Interviewer: The target is bacterial redox-active disulfide protein 2: MEKIQVYGTGCASCEKLFNLARQAVQELGVDIEVEKIEDLNAMALAGVMRTPGLAFDGRVVLQGKLPTLSTLKNWIQQEHRC

The starting antibody Fv, numbered sequentially along each chain, is: VH: QVQLQESGPGLVKPSETLSLTCTVSGGSSISSIGWWGWIRQPPGKGLEWIGSINLGRNTHYNPSLKSRVTISVDTSKNQFSLKMNSMTAADTAVYYCARINRTLDSSSSSSLTFYFDYWGQGTLVTVSS VL: QSALTQPPSVSGAPGQRVAISCTGSSANIEDYGGIHWYQQLPRTAPKLLIYGNNKRPSGVPDRFSGSQSGTSASLVITGLQPEDEADYFCQSFDRRRIYFVFGTGTKVTVL

Modelled complex:
Amino acid sequence: MEKIQVYGTGCASCEKLFNLARQAVQELGVDIEVEKIEDLNAMALAGVMRTPGLAFDGRVVLQGKLPTLSTLKNWIQQEHRC
Amino acid sequence: QVQLQESGPGLVKPSETLSLTCTVSGGSSISSIGWWGWIRQPPGKGLEWIGSINLGRNTHYNPSLKSRVTISVDTSKNQFSLKMNSMTAADTAVYYCARINRTLDSSSSSSLTFYFDYWGQGTLVTVSS
Amino acid sequence: QSALTQPPSVSGAPGQRVAISCTGSSANIEDYGGIHWYQQLPRTAPKLLIYGNNKRPSGVPDRFSGSQSGTSASLVITGLQPEDEADYFCQSFDRRRIYFVFGTGTKVTVL
């Protein structure tokens, strides 16, 4: 896994998810880019119908709610083993 | 300003295939990001969504029509098209093409929703022997 | 599956306020994310009037407004004018099934 996408704009949960993703990547010590995507067209094309959205290399894994930091770290570790 | 114009035959015989084309003009390219749709209205009745197509050429159809509908895009002509097989008298309607746009729902700031922001003028298709 | 239900007709005198309801079924409650409204003048195509429950596109007078509460949305016309005599349709997008649902339509008559 090379990239994590965080979809959303203008909401507190969107900001929190972005910060959680960056924190998880930093604490795991992995070389993963965390992108913030605010474009509604990009959201629709990705299949994100509710903000915030979370994707790993374009695959949507969560939308419309927040994970815990520990859950997010576990998900990242499972995807990054490659 | 974006303009859409339907073209095609106004009369179709029962069991034949309807073929309509929508030409997009006025500054929007059909290859720009967006969705495009077909809607119909039987005379004196309400609106029925037929289907849509987006830039990824993903199509979605009204389940009641899905078996007989195909929507396609010709980017070189800035056009998208509707084909509907096995026409019957019940398919007599004004057919509209439209551009689909998106927004976040203002009452629930977290949800995408979709609407038709520009419409063609419509073309009447009559199915008759 | 579902229609959005609207009253078949409403009427008002010039200057009055009229309201048009748009009510979804219980199946649409979770996906009732945004209601859009169209005005259809006689023998013309529908025209976007309100999107995302309460947003007006450029050129739509502020006497048109929209709102949503629960499973119901409302279009309100204040200061009713003779040119407002038309059919009005609401529309939703079903996010679970990826399709568009139109309301049954309401004829507004200006007395």

Designer: All structures and binding effects here are computed, and none is measured.

Interviewer: Is the antibody a worse binder after VH Ile33→Gly + Leu104→Arg + Ser110→Met?

Designer: Yes, it is predicted to bind worse. Originally, Ile33 rests against target Asn41, Leu104 against target Leu40, and Ser110 pairs its backbone with target Thr51. The variant has no reliable placement, but losing two nonpolar side chains may cost packing. The starting design stays.

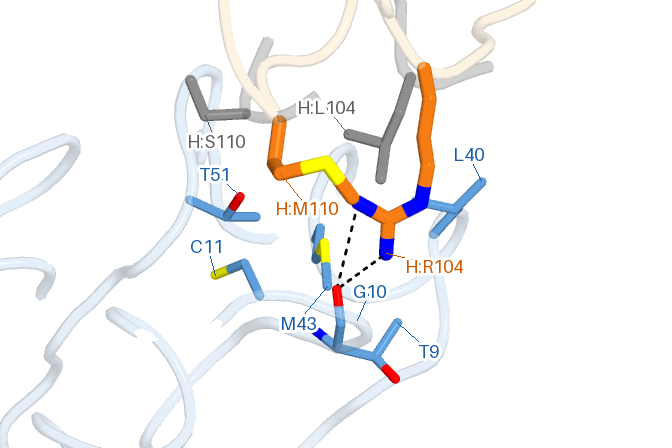
VH Ser110→Met and Leu104→Arg near target Leu40 and Thr51, with old side chains gray, new ones orange and target residues blue. In every panel, a dashed line is a polar contact in that particular model; the discussion ignores those that don't recur across predictions.

Interviewer: Would VH Ile33→Asp + Asn54→Gly + Leu104→Tyr + Ser111→Tyr disrupt binding?

Designer: Yes, predicted binding suffers. The edits replace the same two nonpolar residues, along with Ser111, which hydrogen-bonds to target Arg50, and Asn54, which grazes target Leu45. The new contacts are uncertain, so the cause is too.

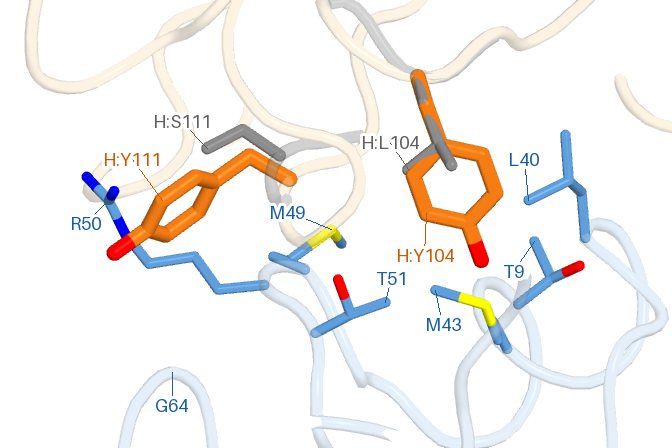
VH Leu104→Tyr and Ser111→Tyr, laid onto the earlier pose, near target Leu40 and Arg50.

Interviewer: Where does VH Leu104→Ile + Ser111→Thr + Leu112→Val with VL Arg95→His land relative to the best design so far?

Designer: Below it in predicted binding, with no dependable pose. Leu112, in CDR-H3, normally nestles among target Leu40, Met43, Ala44 and Met49 and pairs its backbone with Met49, which VL Arg95 also touches. A shorter valine may fill that space poorly.

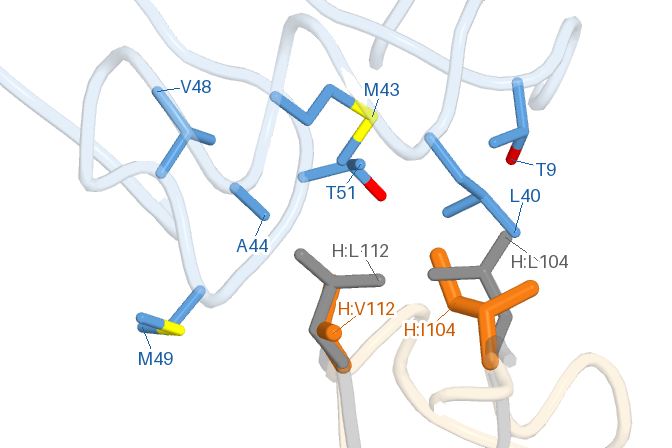
VH Leu112→Val and Leu104→Ile near target Leu40, Met43 and Met49.

Interviewer: Should VH Ile33→Leu + Leu112→Pro be considered a gain-of-binding variant?

Designer: No, it is predicted to lose binding, and its position is unresolved. Proline lacks a backbone NH and restricts the loop, which could upset the pairing with target Met49. The edit beside target Asn41 may also contribute.

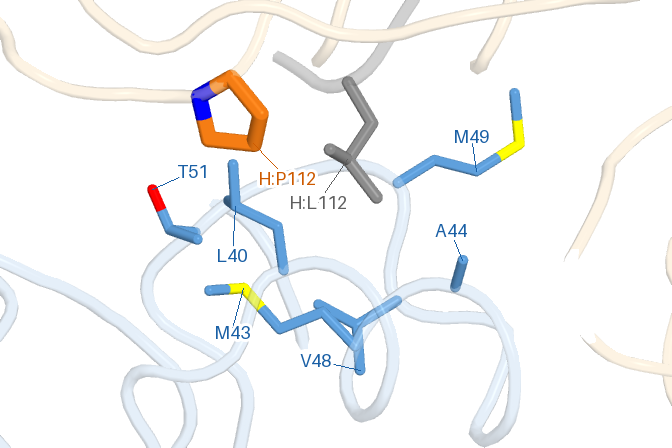
VH Leu112→Pro near target Met43, Ala44 and Met49.

Interviewer: Does VH Leu104→Lys + Ser109→Gln + Ser111→Trp with VL Arg95→Ala make a worse binder?

Designer: Yes, in the prediction. Lysine brings charge where leucine meets target Leu40, and alanine probably cannot reach target Met49 as arginine does. Without a trustworthy pose, those remain guesses.

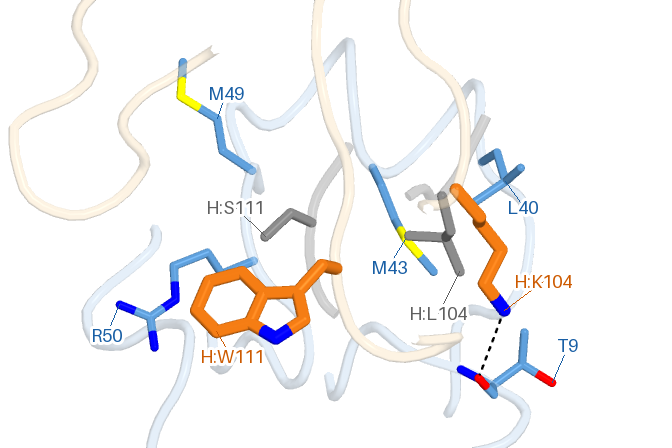
VH Leu104→Lys and Ser111→Trp near target Leu40 and Arg50.

Interviewer: Would VH Ile33→Ala + Arg102→Leu + Thr103→Val + Ser111→Leu disrupt binding?

Designer: No, it greatly enhances predicted binding and becomes the best design so far. In CDR-H3, Arg102 lies against target Leu40 and Asn41, whereas Leu102 meets Leu40 and Ala44. VH Trp35 also gains contact with Ala44, while Ala33 and Val103 only brush the target.

Better nonpolar packing on this helix is a plausible reason, though no edit is isolated. The gain comes despite target Arg50 losing its hydrogen bond to Ser111 and its salt bridge to VL Asp31.

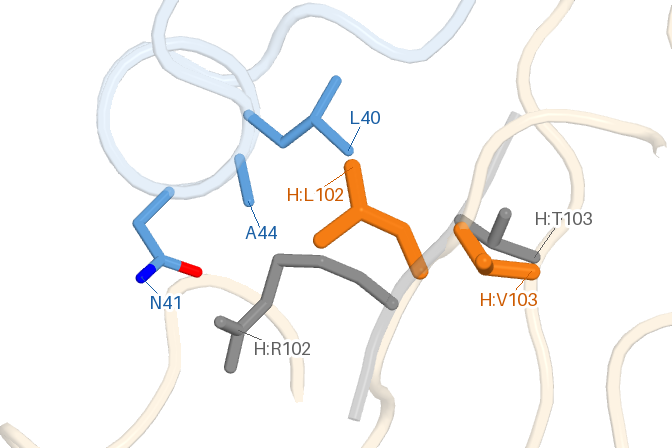
VH Arg102→Leu and Thr103→Val near target Leu40, Asn41 and Ala44.

Interviewer: Where does VH Asn58→Ser + Leu102→Pro + Ser110→Val + Leu111→Ile land against that design?

Designer: On par in predicted binding, so it is not kept. Pro102 adds contact with target Asn41, Val110 bonds to target Thr51 through its backbone, and Ile111 reaches target Arg50. Trp35 loses target Ala44, so gains and losses may cancel.

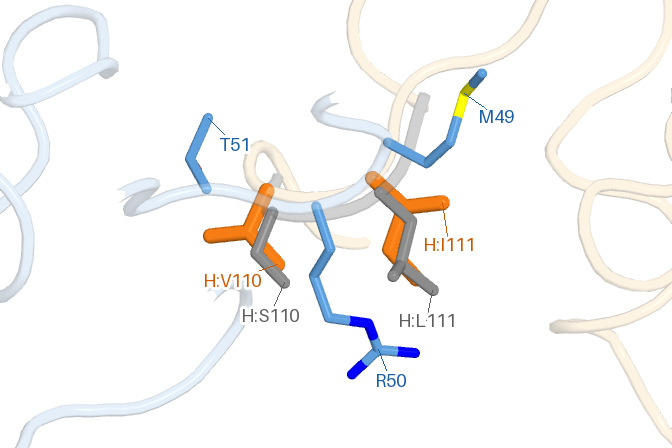
VH Ser110→Val and Leu111→Ile near target Arg50 and Thr51, with the old binder laid onto the new pose.

Interviewer: Is VH Leu102→Val with VL Arg96→Ser a gain-of-binding variant?

Designer: Yes, it gains predicted binding, and both edits carry forward. Val102 keeps target Leu40 and trades Ala44 for Asn41. Arg96 skims target Arg50, while Ser96 makes no lasting contact, so the edit may relieve repulsion between positive charges. VL Glu30 gains a salt bridge to Arg50, VL Ile98 meets target Met49, and VH Asn54 meets target Leu45, though Trp35 loses Ala44.

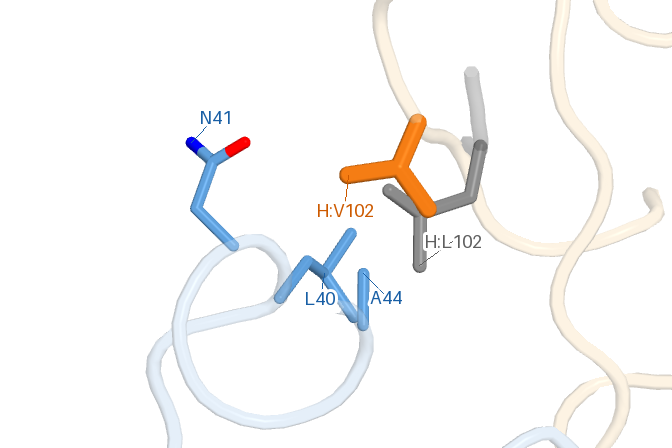
VH Leu102→Val near target Leu40, Asn41 and Ala44.

Interviewer: Is the antibody a worse binder after VH Gly56→Arg + Asn58→Tyr + Ser106→Asp?

Designer: No, it is predicted to bind about the same, and the edits are dropped. In CDR-H2, Arg56 covers target Leu45, which glycine only grazes, and hydrogen-bonds to the backbone of target Gly58. Trp35 and Asn54 gain hydrogen bonds too, while Leu112 loses target Ala44. The added contacts bring no clear benefit.

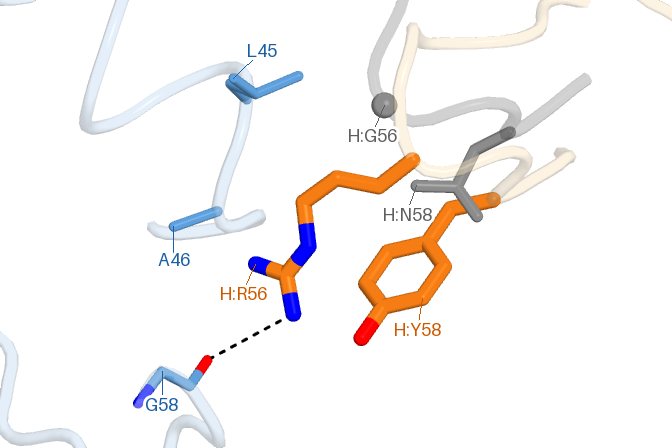
VH Gly56→Arg and Asn58→Tyr near target Leu45, Ala46 and Gly58.

Interviewer: Would VH Leu55→Gln + Leu104→Tyr + Leu112→His with VL Phe93→Tyr disrupt binding?

Designer: Yes, severely, according to the prediction, and no convincing pose emerges. Every edit adds polarity to a nonpolar side chain. That may be especially costly around target Met49, which both Leu112 and VL Phe93 press against.

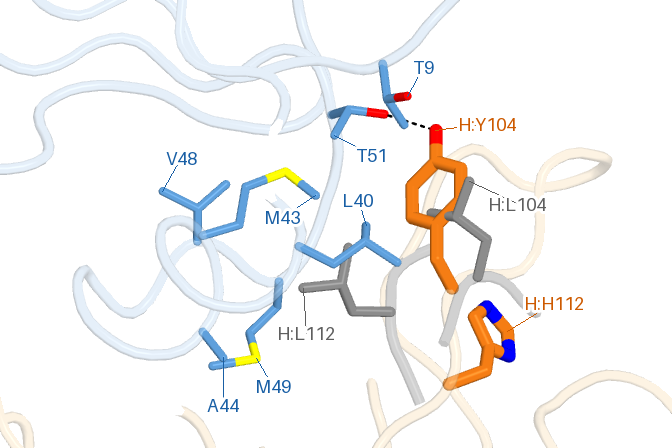
VH Leu104→Tyr and Leu112→His near target Leu40, Met43 and Met49.

Interviewer: Where does VH Leu111→Asp + Leu112→Trp land?

Designer: Far below the best design so far in predicted binding. Leu111 by now lies along target Arg50, and aspartate could in principle form a salt bridge there, but no reliable pose shows one. Tryptophan may be too bulky for the space by target Met43 and Met49.

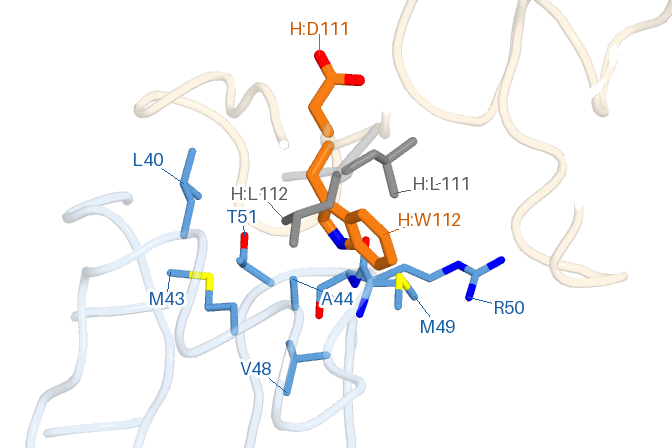
VH Leu112→Trp and Leu111→Asp, laid onto the earlier pose, near target Met43, Met49 and Arg50.

Interviewer: Does VH Leu112→Ile with VL Asp31→Tyr + Phe93→Met count as a gain of binding?

Designer: No, the predicted loss is large and the placement uncertain. Tyrosine cannot keep Asp31's salt bridge with target Arg50, present in the best design so far, and both other edits alter partners of target Met49. Even isoleucine may have the wrong shape at 112, though its effect is not separable.

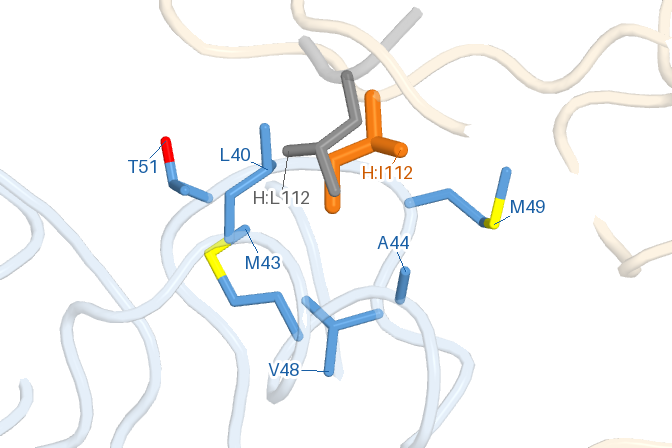
VH Leu112→Ile near target Met43, Ala44 and Met49.

Interviewer: Does VH Leu104→Pro + Ser110→Asp + Leu111→Met leave a worse binder?

Designer: Yes, a far worse one in the prediction. Pro104 keeps target Leu40 but loses Thr9. Asp110 retains the backbone pairing with target Thr51 but loses a further hydrogen bond, and Met111 only brushes target Arg50. Leu112 also loses target Ala44, suggesting that the loop fits more loosely.

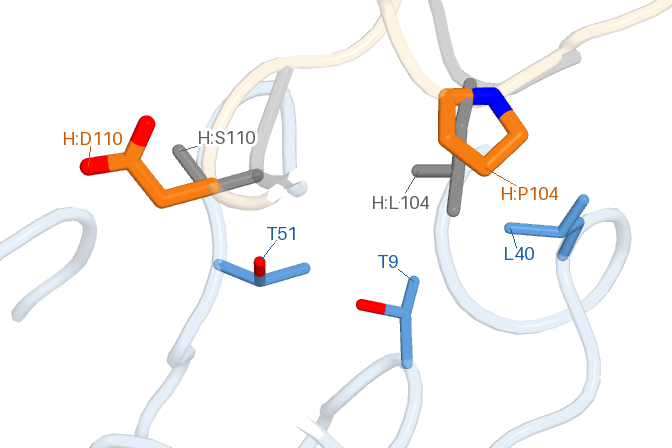
VH Ser110→Asp and Leu104→Pro near target Thr9, Leu40 and Thr51.

Interviewer: Would VH Leu112→Ala with VL Ile98→Val disrupt binding?

Designer: Yes, predicted binding falls sharply. Both edits shorten side chains that touch target Met49. That could leave a gap in the nonpolar core, although the variant cannot be placed well enough to show it.

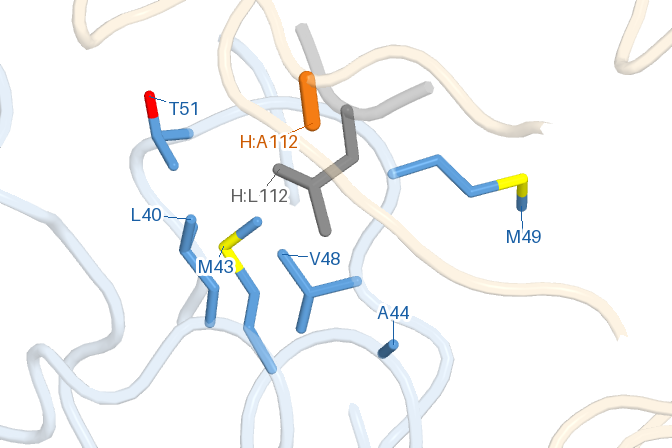
VH Leu112→Ala near target Met43, Ala44 and Met49.

Interviewer: Where does VH Gly34→Tyr + Gly56→Arg + Ser107→Asp land?

Designer: Above the best design so far in predicted binding, and it takes over. Arg56 again covers target Leu45, while Tyr34 only grazes target Asn41 and Asp107 has no stable contact. VH Ala33 and Asn101 now engage Asn41, the latter by a hydrogen bond, and Trp35 regains target Ala44. Leu104 loses target Thr9, and Leu112 loses Ala44.

The loops may sit better on the helix. Arg56 also appears in a neutral variant, so it cannot take the credit alone.

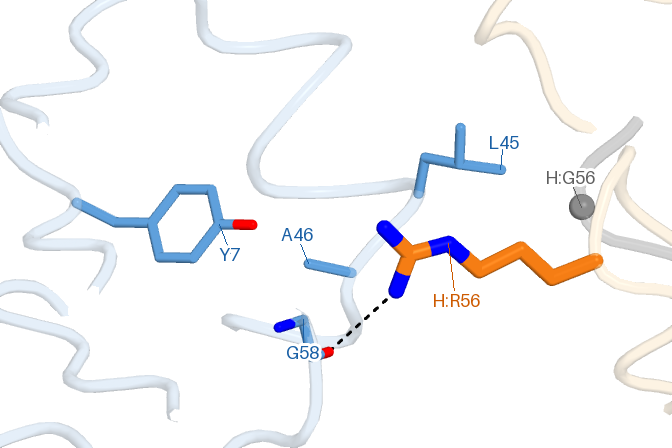
VH Gly56→Arg near target Leu45, Ala46 and Gly58.

Interviewer: Should VH Ala33→Ile + Arg56→Glu + Leu111→Phe with VL Arg95→Gly be considered a gain-of-binding variant?

Designer: No, it loses a great deal of predicted binding. Ile33 and Phe111 keep their target partners, Asn41 and Arg50, but Glu56 and Gly95 retain little contact with target Leu45 and Met49. Asn101 and Ser110 each lose a hydrogen bond as well. The damage may be spread across the interface.

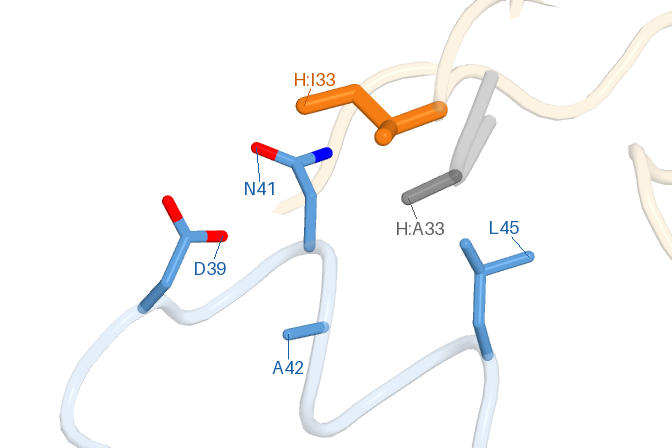
VH Ala33→Ile near target Asn41 and Leu45.

Interviewer: Is the antibody a worse binder after VH Trp35→Asp + Arg56→Tyr with VL Ile98→Leu?

Designer: Yes, it is predicted to bind far worse. Trp35, in CDR-H1, lies against target Ala44 and Met49 and hydrogen-bonds to the Ala44 backbone. Aspartate does neither. Tyr56 and Leu98 keep their contacts, so losing the ring is the likeliest cause, perhaps also explaining why VH Asn101, VH Val102 and VL Phe93 lose contacts.

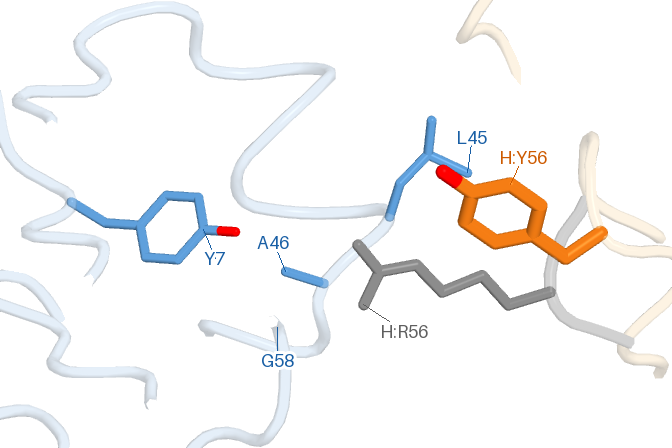
VH Arg56→Tyr near target Leu45, Ala46 and Gly58.

Interviewer: Would VH Ala33→Leu + Leu55→Glu + Val103→Ile + Phe114→Tyr disrupt binding?

Designer: Yes, the predicted loss is large, with no credible pose. Glu55 replaces a nonpolar partner of target Leu45 with a charge, and Tyr114 adds a hydroxyl where phenylalanine meets target Ala44 and Met49. Either could be unfavorable, as could extra bulk at 33.

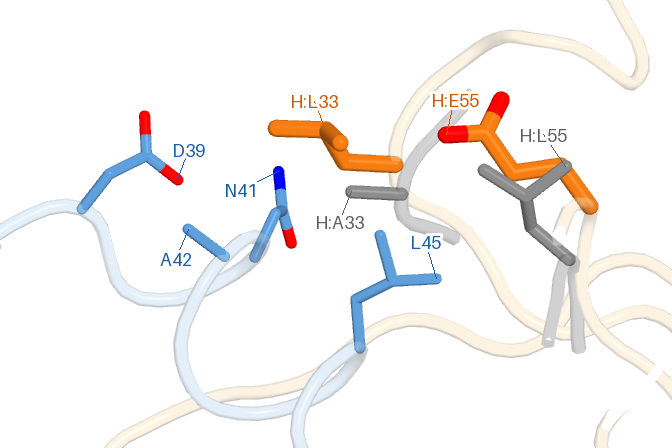
VH Ala33→Leu and Leu55→Glu near target Asn41 and Leu45.

Interviewer: Which design is best overall?

Designer: The one carrying VH Ile33→Ala + Gly34→Tyr + Gly56→Arg + Arg102→Val + Thr103→Val + Ser107→Asp + Ser111→Leu with VL Arg96→Ser. It is predicted to bind far better than the start, with moderate confidence in its interface. Its sequence is: VH: QVQLQESGPGLVKPSETLSLTCTVSGGSSISSAYWWGWIRQPPGKGLEWIGSINLRRNTHYNPSLKSRVTISVDTSKNQFSLKMNSMTAADTAVYYCARINVVLDSDSSSLLTFYFDYWGQGTLVTVSS VL: QSALTQPPSVSGAPGQRVAISCTGSSANIEDYGGIHWYQQLPRTAPKLLIYGNNKRPSGVPDRFSGSQSGTSASLVITGLQPEDEADYFCQSFDRSRIYFVFGTGTKVTVL

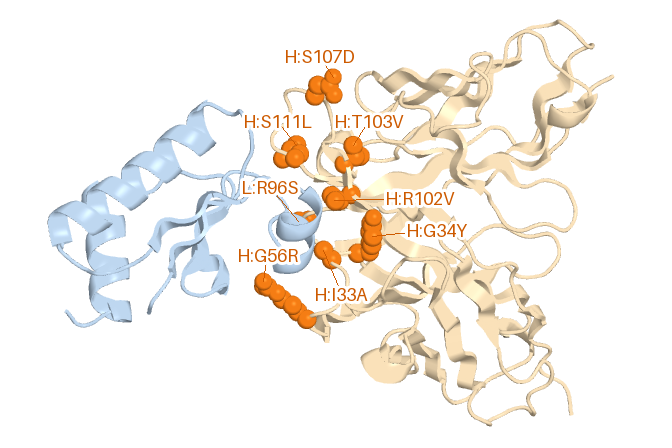
The whole final complex, with the target pale blue, the binder pale orange and side chains that differ from the start as orange spheres.

Interviewer: What does this target want from a binder?

Designer: The predictions favor nonpolar cover over target Leu40, Met43, Ala44, Leu45 and Met49. VH Leu112 sits at the center, and every variant replacing it fares worse, as does every variant replacing VH Leu104, though always alongside other edits. VH Trp35 and Phe114 and VL Phe93 and Ile98 surround Met49 with rings and branched side chains.

Along the helix, the favored design has a compact nonpolar residue at VH 102, alanine at VH 33, and VH Leu55 and Arg56 over target Leu45. Hydrogen bonds run from VH Trp35 to target Ala44, from VH Asn101 to target Asn41, and from the VH 110 and 112 backbones to target Thr51 and Met49.

The predictions argue against resizing Leu112, removing the Trp35 ring or making the nonpolar contacts polar. More tentatively, they favor less positive charge near target Arg50.